Designing a minibinder against a DUF2247 family protein

The target is a DUF2247 family protein from Erysipelotrichaceae.

Target sequence: MLNYVYPLYKDFKFLEMIDFIQNWTWRELNIGLEIELINSVDVIEYSKSILQEGIQNFDLILDLAISEAVEDIKSKVQVLANLEKNEQTDVIMDKWRFAMLLQLYFKRDQYTNVYEKIAEIGADFNHPKDMDGLIYYFPSTGISIEKSWANYIKEQCKRFGIHCP

Starting binder: QNALQQALEEVFEEMRAMRRRGGNPDFAAAAAGPDDDDDDDDDRAYVLLFRLRRVLRQLLALRR

Backbone model:
Amino acid sequence: MLNYVYPLYKDFKFLEMIDFIQNWTWRELNIGLEIELINSVDVIEYSKSILQEGIQNFDLILDLAISEAVEDIKSKVQVLANLEKNEQTDVIMDKWRFAMLLQLYFKRDQYTNVYEKIAEIGADFNHPKDMDGLIYYFPSTGISIEKSWANYIKEQCKRFGIHCP
Amino acid sequence: QNALQQALEEVFEEMRAMRRRGGNPDFAAAAAGPDDDDDDDDDRAYVLLFRLRRVLRQLLALRR
């Protein structure tokens, strides 16, 4: 897995996506918090949304749900993440990139520069190969960016077990 | 539905408020608190946790 920097793209709104992507692990959330795609408020609101009787680690999730944003949320997330089996970091990063591109896809009509935003995400993640057809300044593949984007979303939904519209 | 979601948020807020007043009452696990045996705070914590669990069960039953 190539190392990469924290994403410069800052338009991602995690809480808008929790009804679409419902299988986040705490290891995935820990990395999302580490790379600043999500913040302490996101974690608190997420914890409130998944809390139910009988959930694994109920006490730790309740503690997060009733936390204040100024508390050390990162440490509490790390405790939960450390209780889970390891996930490969590159797969976790692929899932976060997918979440960003999915949300941008939902909002694509709100921007006049949407293809530039796709390219910004691609650059943030060190130009992953599955985005080659999405980058407006790359050579044409013969398939429109819009169609390639829809195909990317379909493939990532299958990969991550997500029921996307 | 709206009433249950509002009840849930009220329980969360009462728990947060109790933490602010009691220093750090432990609703689920041993928490760093005074070693004094303050049964009144323990009773309120148990009541809030009971209310929380009841609202959560009701929300799950309505999830359809």

Nothing here rests on measurement; every structure and every effect on binding is predicted.

1. The first variant changes the binder by Phe12→Leu + Glu13→Asp + Ala32→Asn. Phe12, in helix 1, rests against target Lys48, Leu51, Ala65 and Ile66; the others make no lasting contact. Our calculations indicate that the changes disfavor complex formation, so the starting design remains the current lead. No reliable binding mode emerges, and no single change can be blamed.

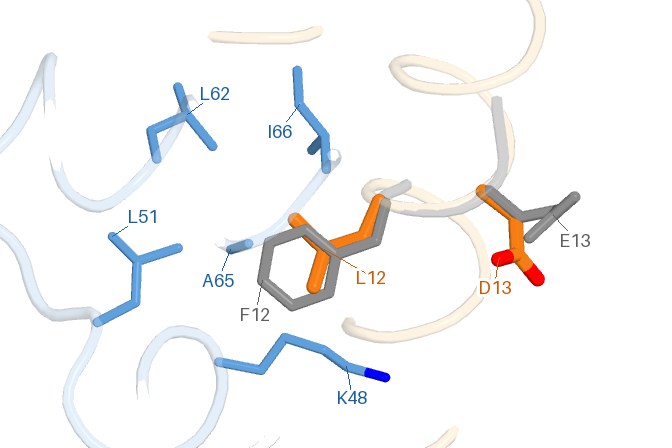
Phe12→Leu + Glu13→Asp near target Lys48, Leu51 and Ile66, with old side chains gray, new ones orange and target residues blue. Dashes in these pictures mark polar contacts in a single prediction; the text goes by what most predictions agree on, which may be fewer bonds.

2. Arg53→Ala + Arg57→Val replaces two helix 2 residues that meet target Glu53, by packing and by a salt bridge respectively. The model expects essentially unaltered binding, and the current lead stays. The binder shifts: Val57 lies against target Leu51, Gln52 and Phe58, and Phe50 reaches target Asp59 and Leu62, while Phe12 and Met15 lose some packing. Gains and losses may cancel.

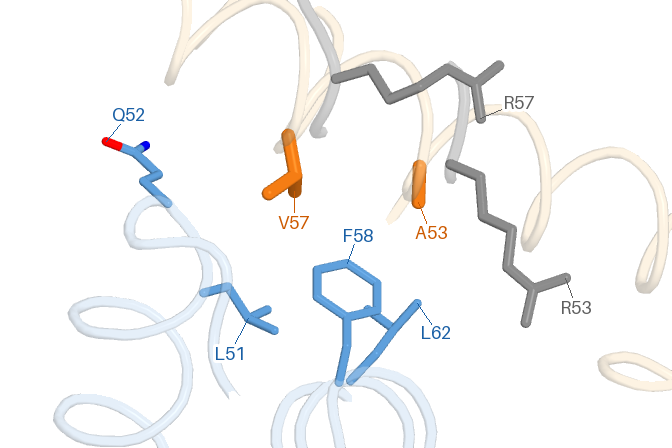
Arg53→Ala + Arg57→Val near target Leu51, Gln52, Phe58 and Leu62, with the old binder superposed on the new pose.

3. Arg16→Val + Arg19→Leu alters helix 1. Both arginines touch target Ile66; Arg16 also hydrogen-bonds to the target's Ala65 backbone, and Arg19 pairs with its Asp63. This binder is predicted to underperform the current lead. Its placement is uncertain, but hydrocarbon side chains can supply neither polar link, a plausible cost.

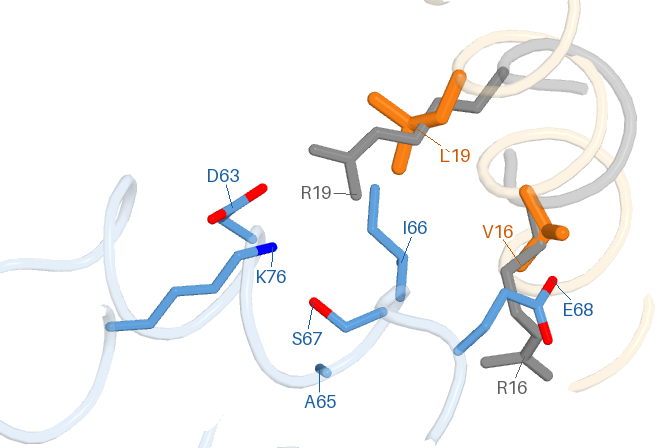
Arg16→Val + Arg19→Leu on the earlier pose, near target Asp63, Ala65 and Ile66.

4. Arg19→Ile + Phe27→Met + Ala28→Leu changes the partner of target Asp63 and two loop residues, which touch target Ile66 and Asp59 respectively. With these in place, predicted binding falls. The model settles on no clear arrangement. The missing salt bridge may matter, though the loop changes could contribute.

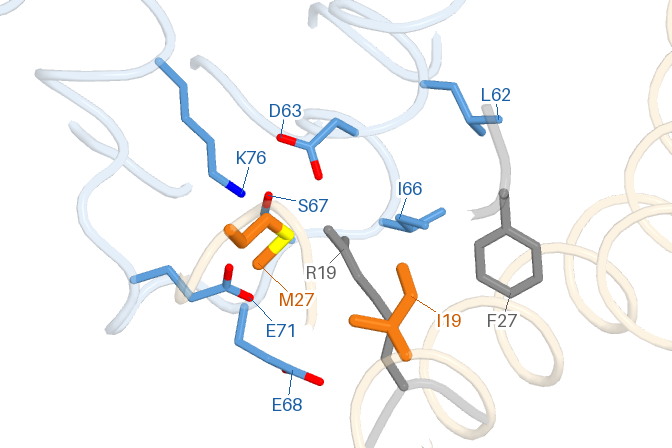
Arg19→Ile + Phe27→Met on the earlier pose, near target Leu62, Asp63 and Ile66.

5. Arg16→Phe + Arg20→Lys + Leu56→Met involves the bond to target Ala65, a helix 1 salt bridge to target Glu68, and helix 2 packing against target Leu51, Gln52 and Phe58. Our calculations indicate less favorable complex formation. The new contacts are unresolved. Lysine keeps the charge and methionine stays nonpolar, but phenylalanine cannot donate arginine's hydrogen bond, which is one possible cause.

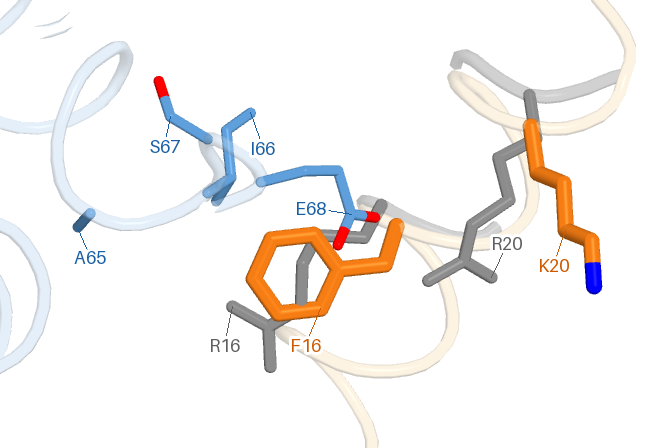
Arg16→Phe + Arg20→Lys on the earlier pose, near target Ala65, Ile66 and Glu68.

6. Glu9→Gln + Arg20→Tyr replaces the helix 1 residues that form salt bridges with target Lys48 and Glu68. The model expects diminished binding and cannot place the binder reliably. Both replacements are neutral, suggesting that at least one of these charge pairs matters.

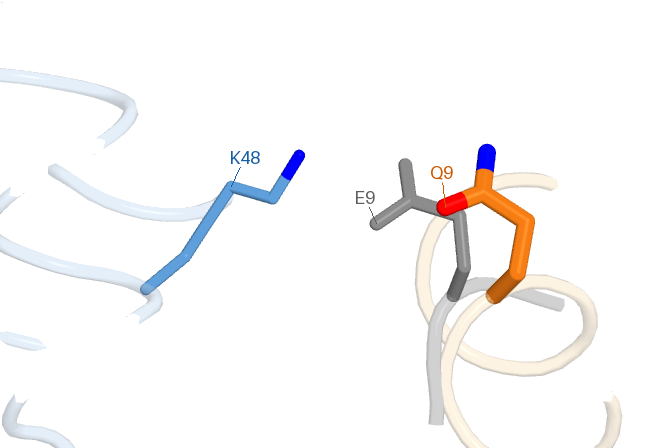
Glu9→Gln on the earlier pose, beside target Lys48.

7. Arg16→Asp + Leu52→Asn + Arg57→Ile changes residues that contact target Ala65, Leu62 and Glu53, respectively. The binder is predicted to fall short of the current lead. Its geometry is in doubt, but aspartate could repel target Glu68, and polar asparagine is probably a poor partner for target Leu62.

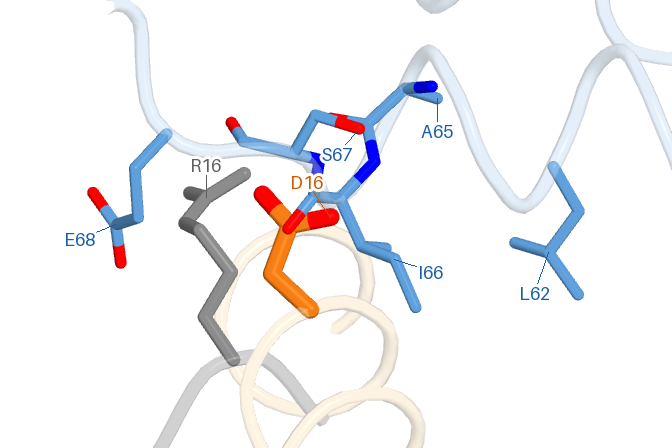
Arg16→Asp on the earlier pose, near target Ala65, Ile66 and Glu68.

8. Phe12→Leu + Leu59→Arg + Leu60→Ala revisits the helix 1 phenylalanine and alters the end of helix 2, where Leu59 has no stable partner and Leu60 grazes target Gln52. Predicted binding rises, and this becomes the current lead. Leu12 retains contact with target Lys48 and Ile66. Arg59 hydrogen-bonds to the target backbone at Lys48 and Leu51, and binder Arg63 now does so at Ser49. Arginine suits exposed carbonyl oxygens, so these bonds may outweigh some lost packing, although no change is tested alone.

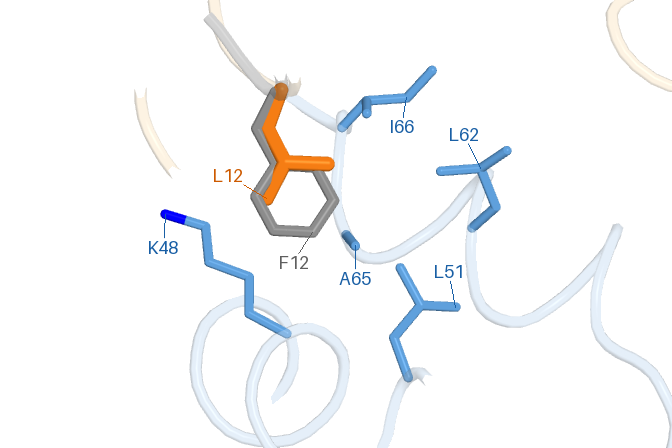
Phe12→Leu among target Lys48, Leu51, Ala65 and Ile66.

9. Arg19→Val + Arg59→Ser + Arg63→Tyr replaces the partner of target Asp63 and both backbone-binding arginines of helix 2. Our calculations indicate that this strongly disfavors complex formation. No dependable structure results, perhaps because both helices lose polar anchors at once.

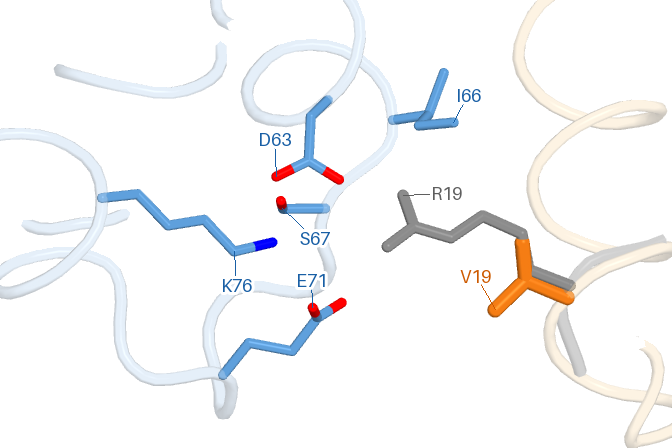
Arg19→Val on the earlier pose, near target Asp63, Ile66 and Lys76.

10. Arg20→Ser + Phe27→Trp + Leu49→Gln changes residues touching target Glu68, Ile66 and Phe58, respectively. The model expects weaker binding. Trp27 leans on target Leu62, but Ser20 has no partner, Gln49 only brushes target Phe58, and binder Met15 leaves target Ile66. The lost salt bridge is a likely contributor.

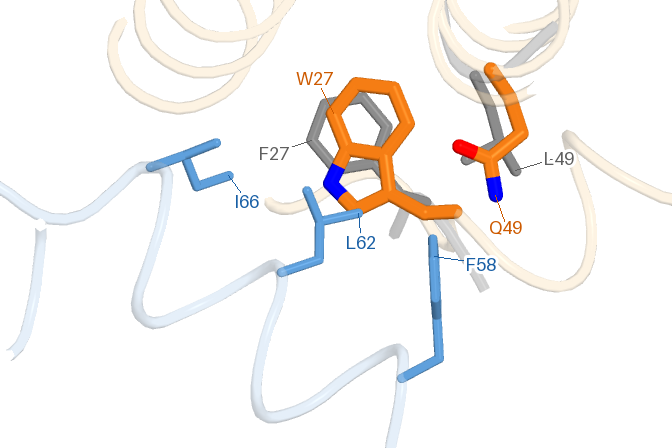
Phe27→Trp + Leu49→Gln near target Phe58, Leu62 and Ile66.

11. Arg19→Val + Ala28→Glu + Leu56→Glu involves the bridge to target Asp63, a faint loop contact with target Asp59, and the packing around target Leu51 and Phe58. This binder is predicted to trail the current lead by a wide margin. Its position is unresolved; besides losing the bridge, it probably pays for bringing negative charge to acidic and nonpolar surfaces.

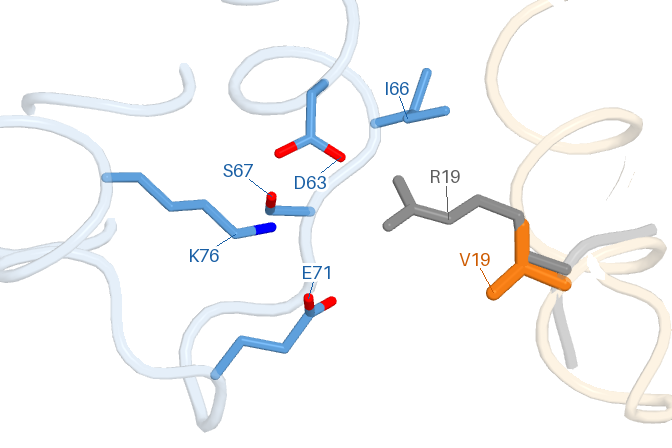
Arg19→Val on the earlier pose, beside target Asp63 and Ile66.

12. Glu9→Asp + Asp26→Pro + Ala31→Arg changes two loop residues without lasting contacts, and a glutamate that pairs with target Lys48 but lies near target Glu45. Modelled binding rises, making this the current lead. Asp9 keeps the bridge, while binder Arg16 moves away from target Lys48 and meets target Glu68. The shorter acid may avoid repulsion from Glu45, though the loop changes, still out of contact, could act indirectly.

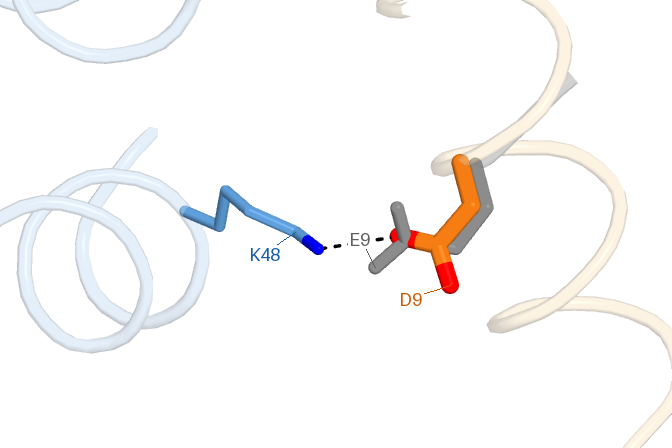
Glu9→Asp beside target Lys48.

13. Leu8→Lys + Arg57→Asn + Arg59→His alters a glancing helix 1 contact with target Lys48, the bridge to target Glu53, and the bonds to the target backbone at Lys48 and Leu51. Our calculations indicate much less favorable complex formation. The new contacts are uncertain, but histidine lacks arginine's reach, and Lys8 may repel target Lys48.

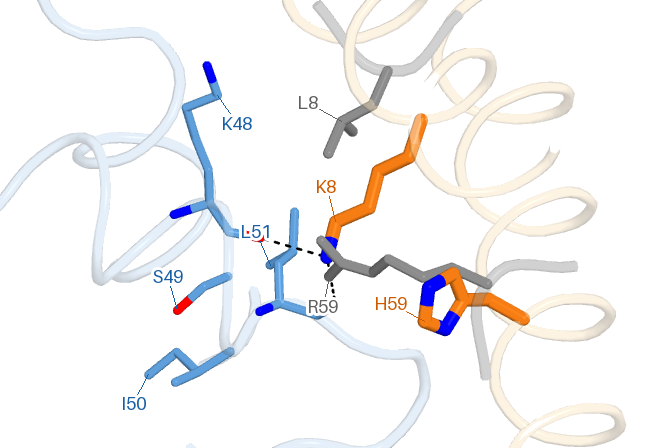
Leu8→Lys + Arg59→His near target Lys48, Ser49 and Leu51.

14. Val47→Glu + Arg53→Lys changes helix 2, where Val47 has no regular partner and Arg53 lies against target Glu53. The model expects improved binding, and this becomes the current lead. Lys53 touches target Phe58 as well as Glu53, while Glu47 stays out of contact. The added packing may help, but an indirect effect of Glu47 cannot be excluded.

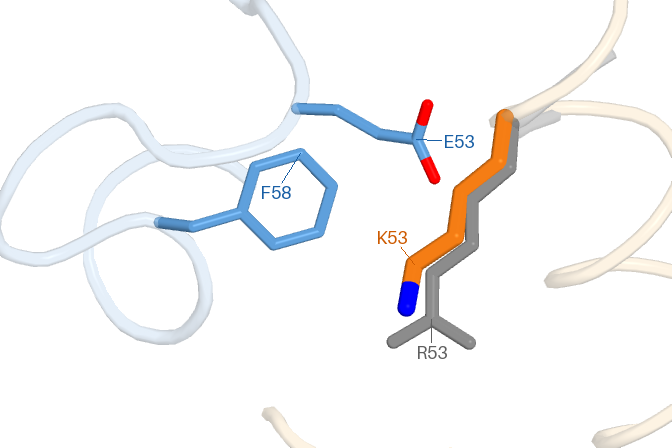
Arg53→Lys near target Glu53 and Phe58.

15. Met15→Val + Ala28→Asp + Arg59→Asn comes next. Met15 spans target Leu62 and Ile66, Ala28 skims target Asp59 and Asp63, and Arg59 bonds to the target backbone at Lys48, Ser49 and Leu51. The binder is predicted to underperform the current lead greatly. Val15 keeps only Ile66, while Asp28 and Asn59 make no lasting contact. The shorter side chains at 15 and 59 probably cannot reach, and new polar contacts from binder Arg16 and Arg19 do not compensate.

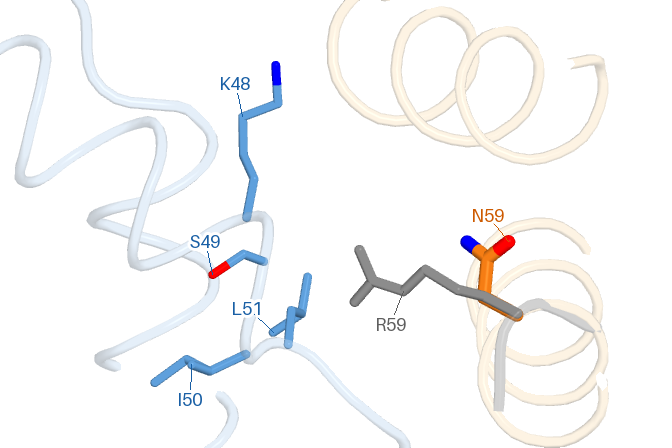
Arg59→Asn near target Lys48, Ser49 and Leu51.

16. In Gln6→Arg + Phe27→Pro + Ala30→Ile, only the loop's Phe27 starts with a target contact, now at Leu62. Predicted binding stays about level, and the current lead is kept. None of the new residues engages the target, suggesting that the aromatic contact is dispensable.

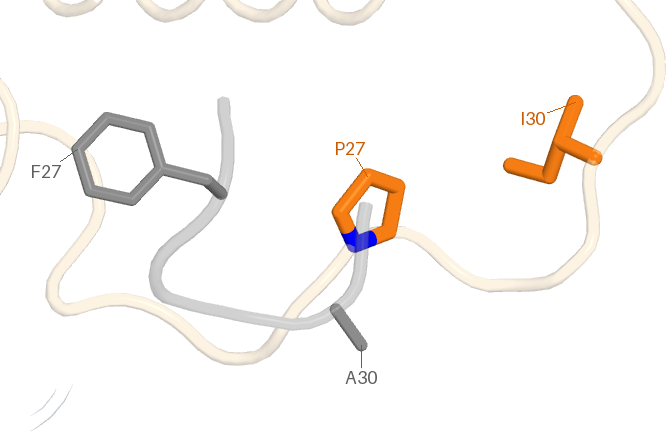
Phe27→Pro + Ala30→Ile, with the old binder superposed on the new pose.

17. Phe27→Pro + Tyr46→Ser + Leu49→Ala combines that loop change with two in helix 2, where Tyr46 has no partner and Leu49 lightly touches target Phe58 and Leu62. Our calculations indicate a roughly neutral effect on complex formation, so the changes are not adopted. All three new residues are out of contact, and binder Lys53 and Leu56 lose target Phe58 and Gln52, respectively. These contacts appear secondary, which weakens the packing explanation for variant 14.

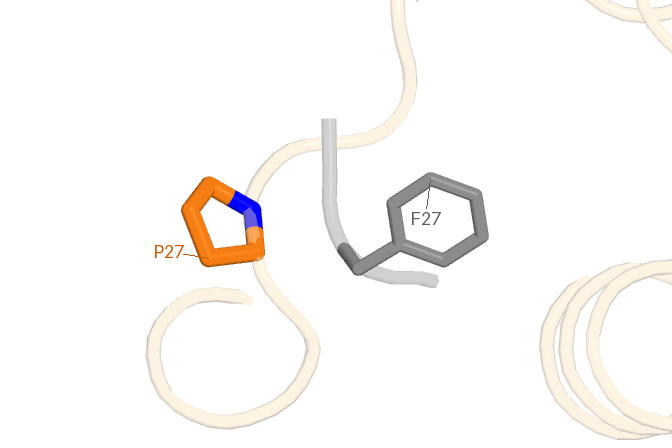
Phe27→Pro, with the old binder superposed on the new pose.

The best design is variant 14, predicted to bind far better than the start, with a confidently modelled interface. It carries Glu9→Asp + Phe12→Leu + Asp26→Pro + Ala31→Arg + Val47→Glu + Arg53→Lys + Leu59→Arg + Leu60→Ala.

Final binder: QNALQQALDEVLEEMRAMRRRGGNPPFAAARAGPDDDDDDDDDRAYELLFRLKRVLRQRAALRR

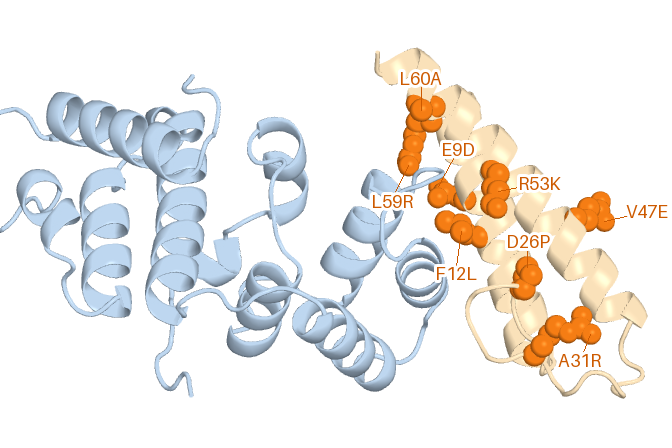
The final complex, with the target pale blue, the binder pale orange and side chains that differ from the start as orange spheres.

The predictions favor a nonpolar center bordered by charged side chains. Binder Leu12, Met15, Leu52 and Leu56 cover the target patch of Leu51, Phe58, Leu62 and Ile66. On helix 1, they favor an acid at position 9 for target Lys48, and arginines at 16, 19 and 20 for the target's Ala65 backbone, Asp63 and Glu68. On helix 2, they favor long hydrogen-bond donors, Arg59 supported by Arg63, for the target backbone from Lys48 to Leu51. Binder positions 27, 49, 53 and 57 appear more tolerant.

Because changes always come in groups, these assignments remain inferences. Still, every variant replacing arginine at 16, 19, 20 or 59 has weaker predicted binding, as does each that puts a polar side chain at 52 or 56, so the predictions argue for avoiding those changes.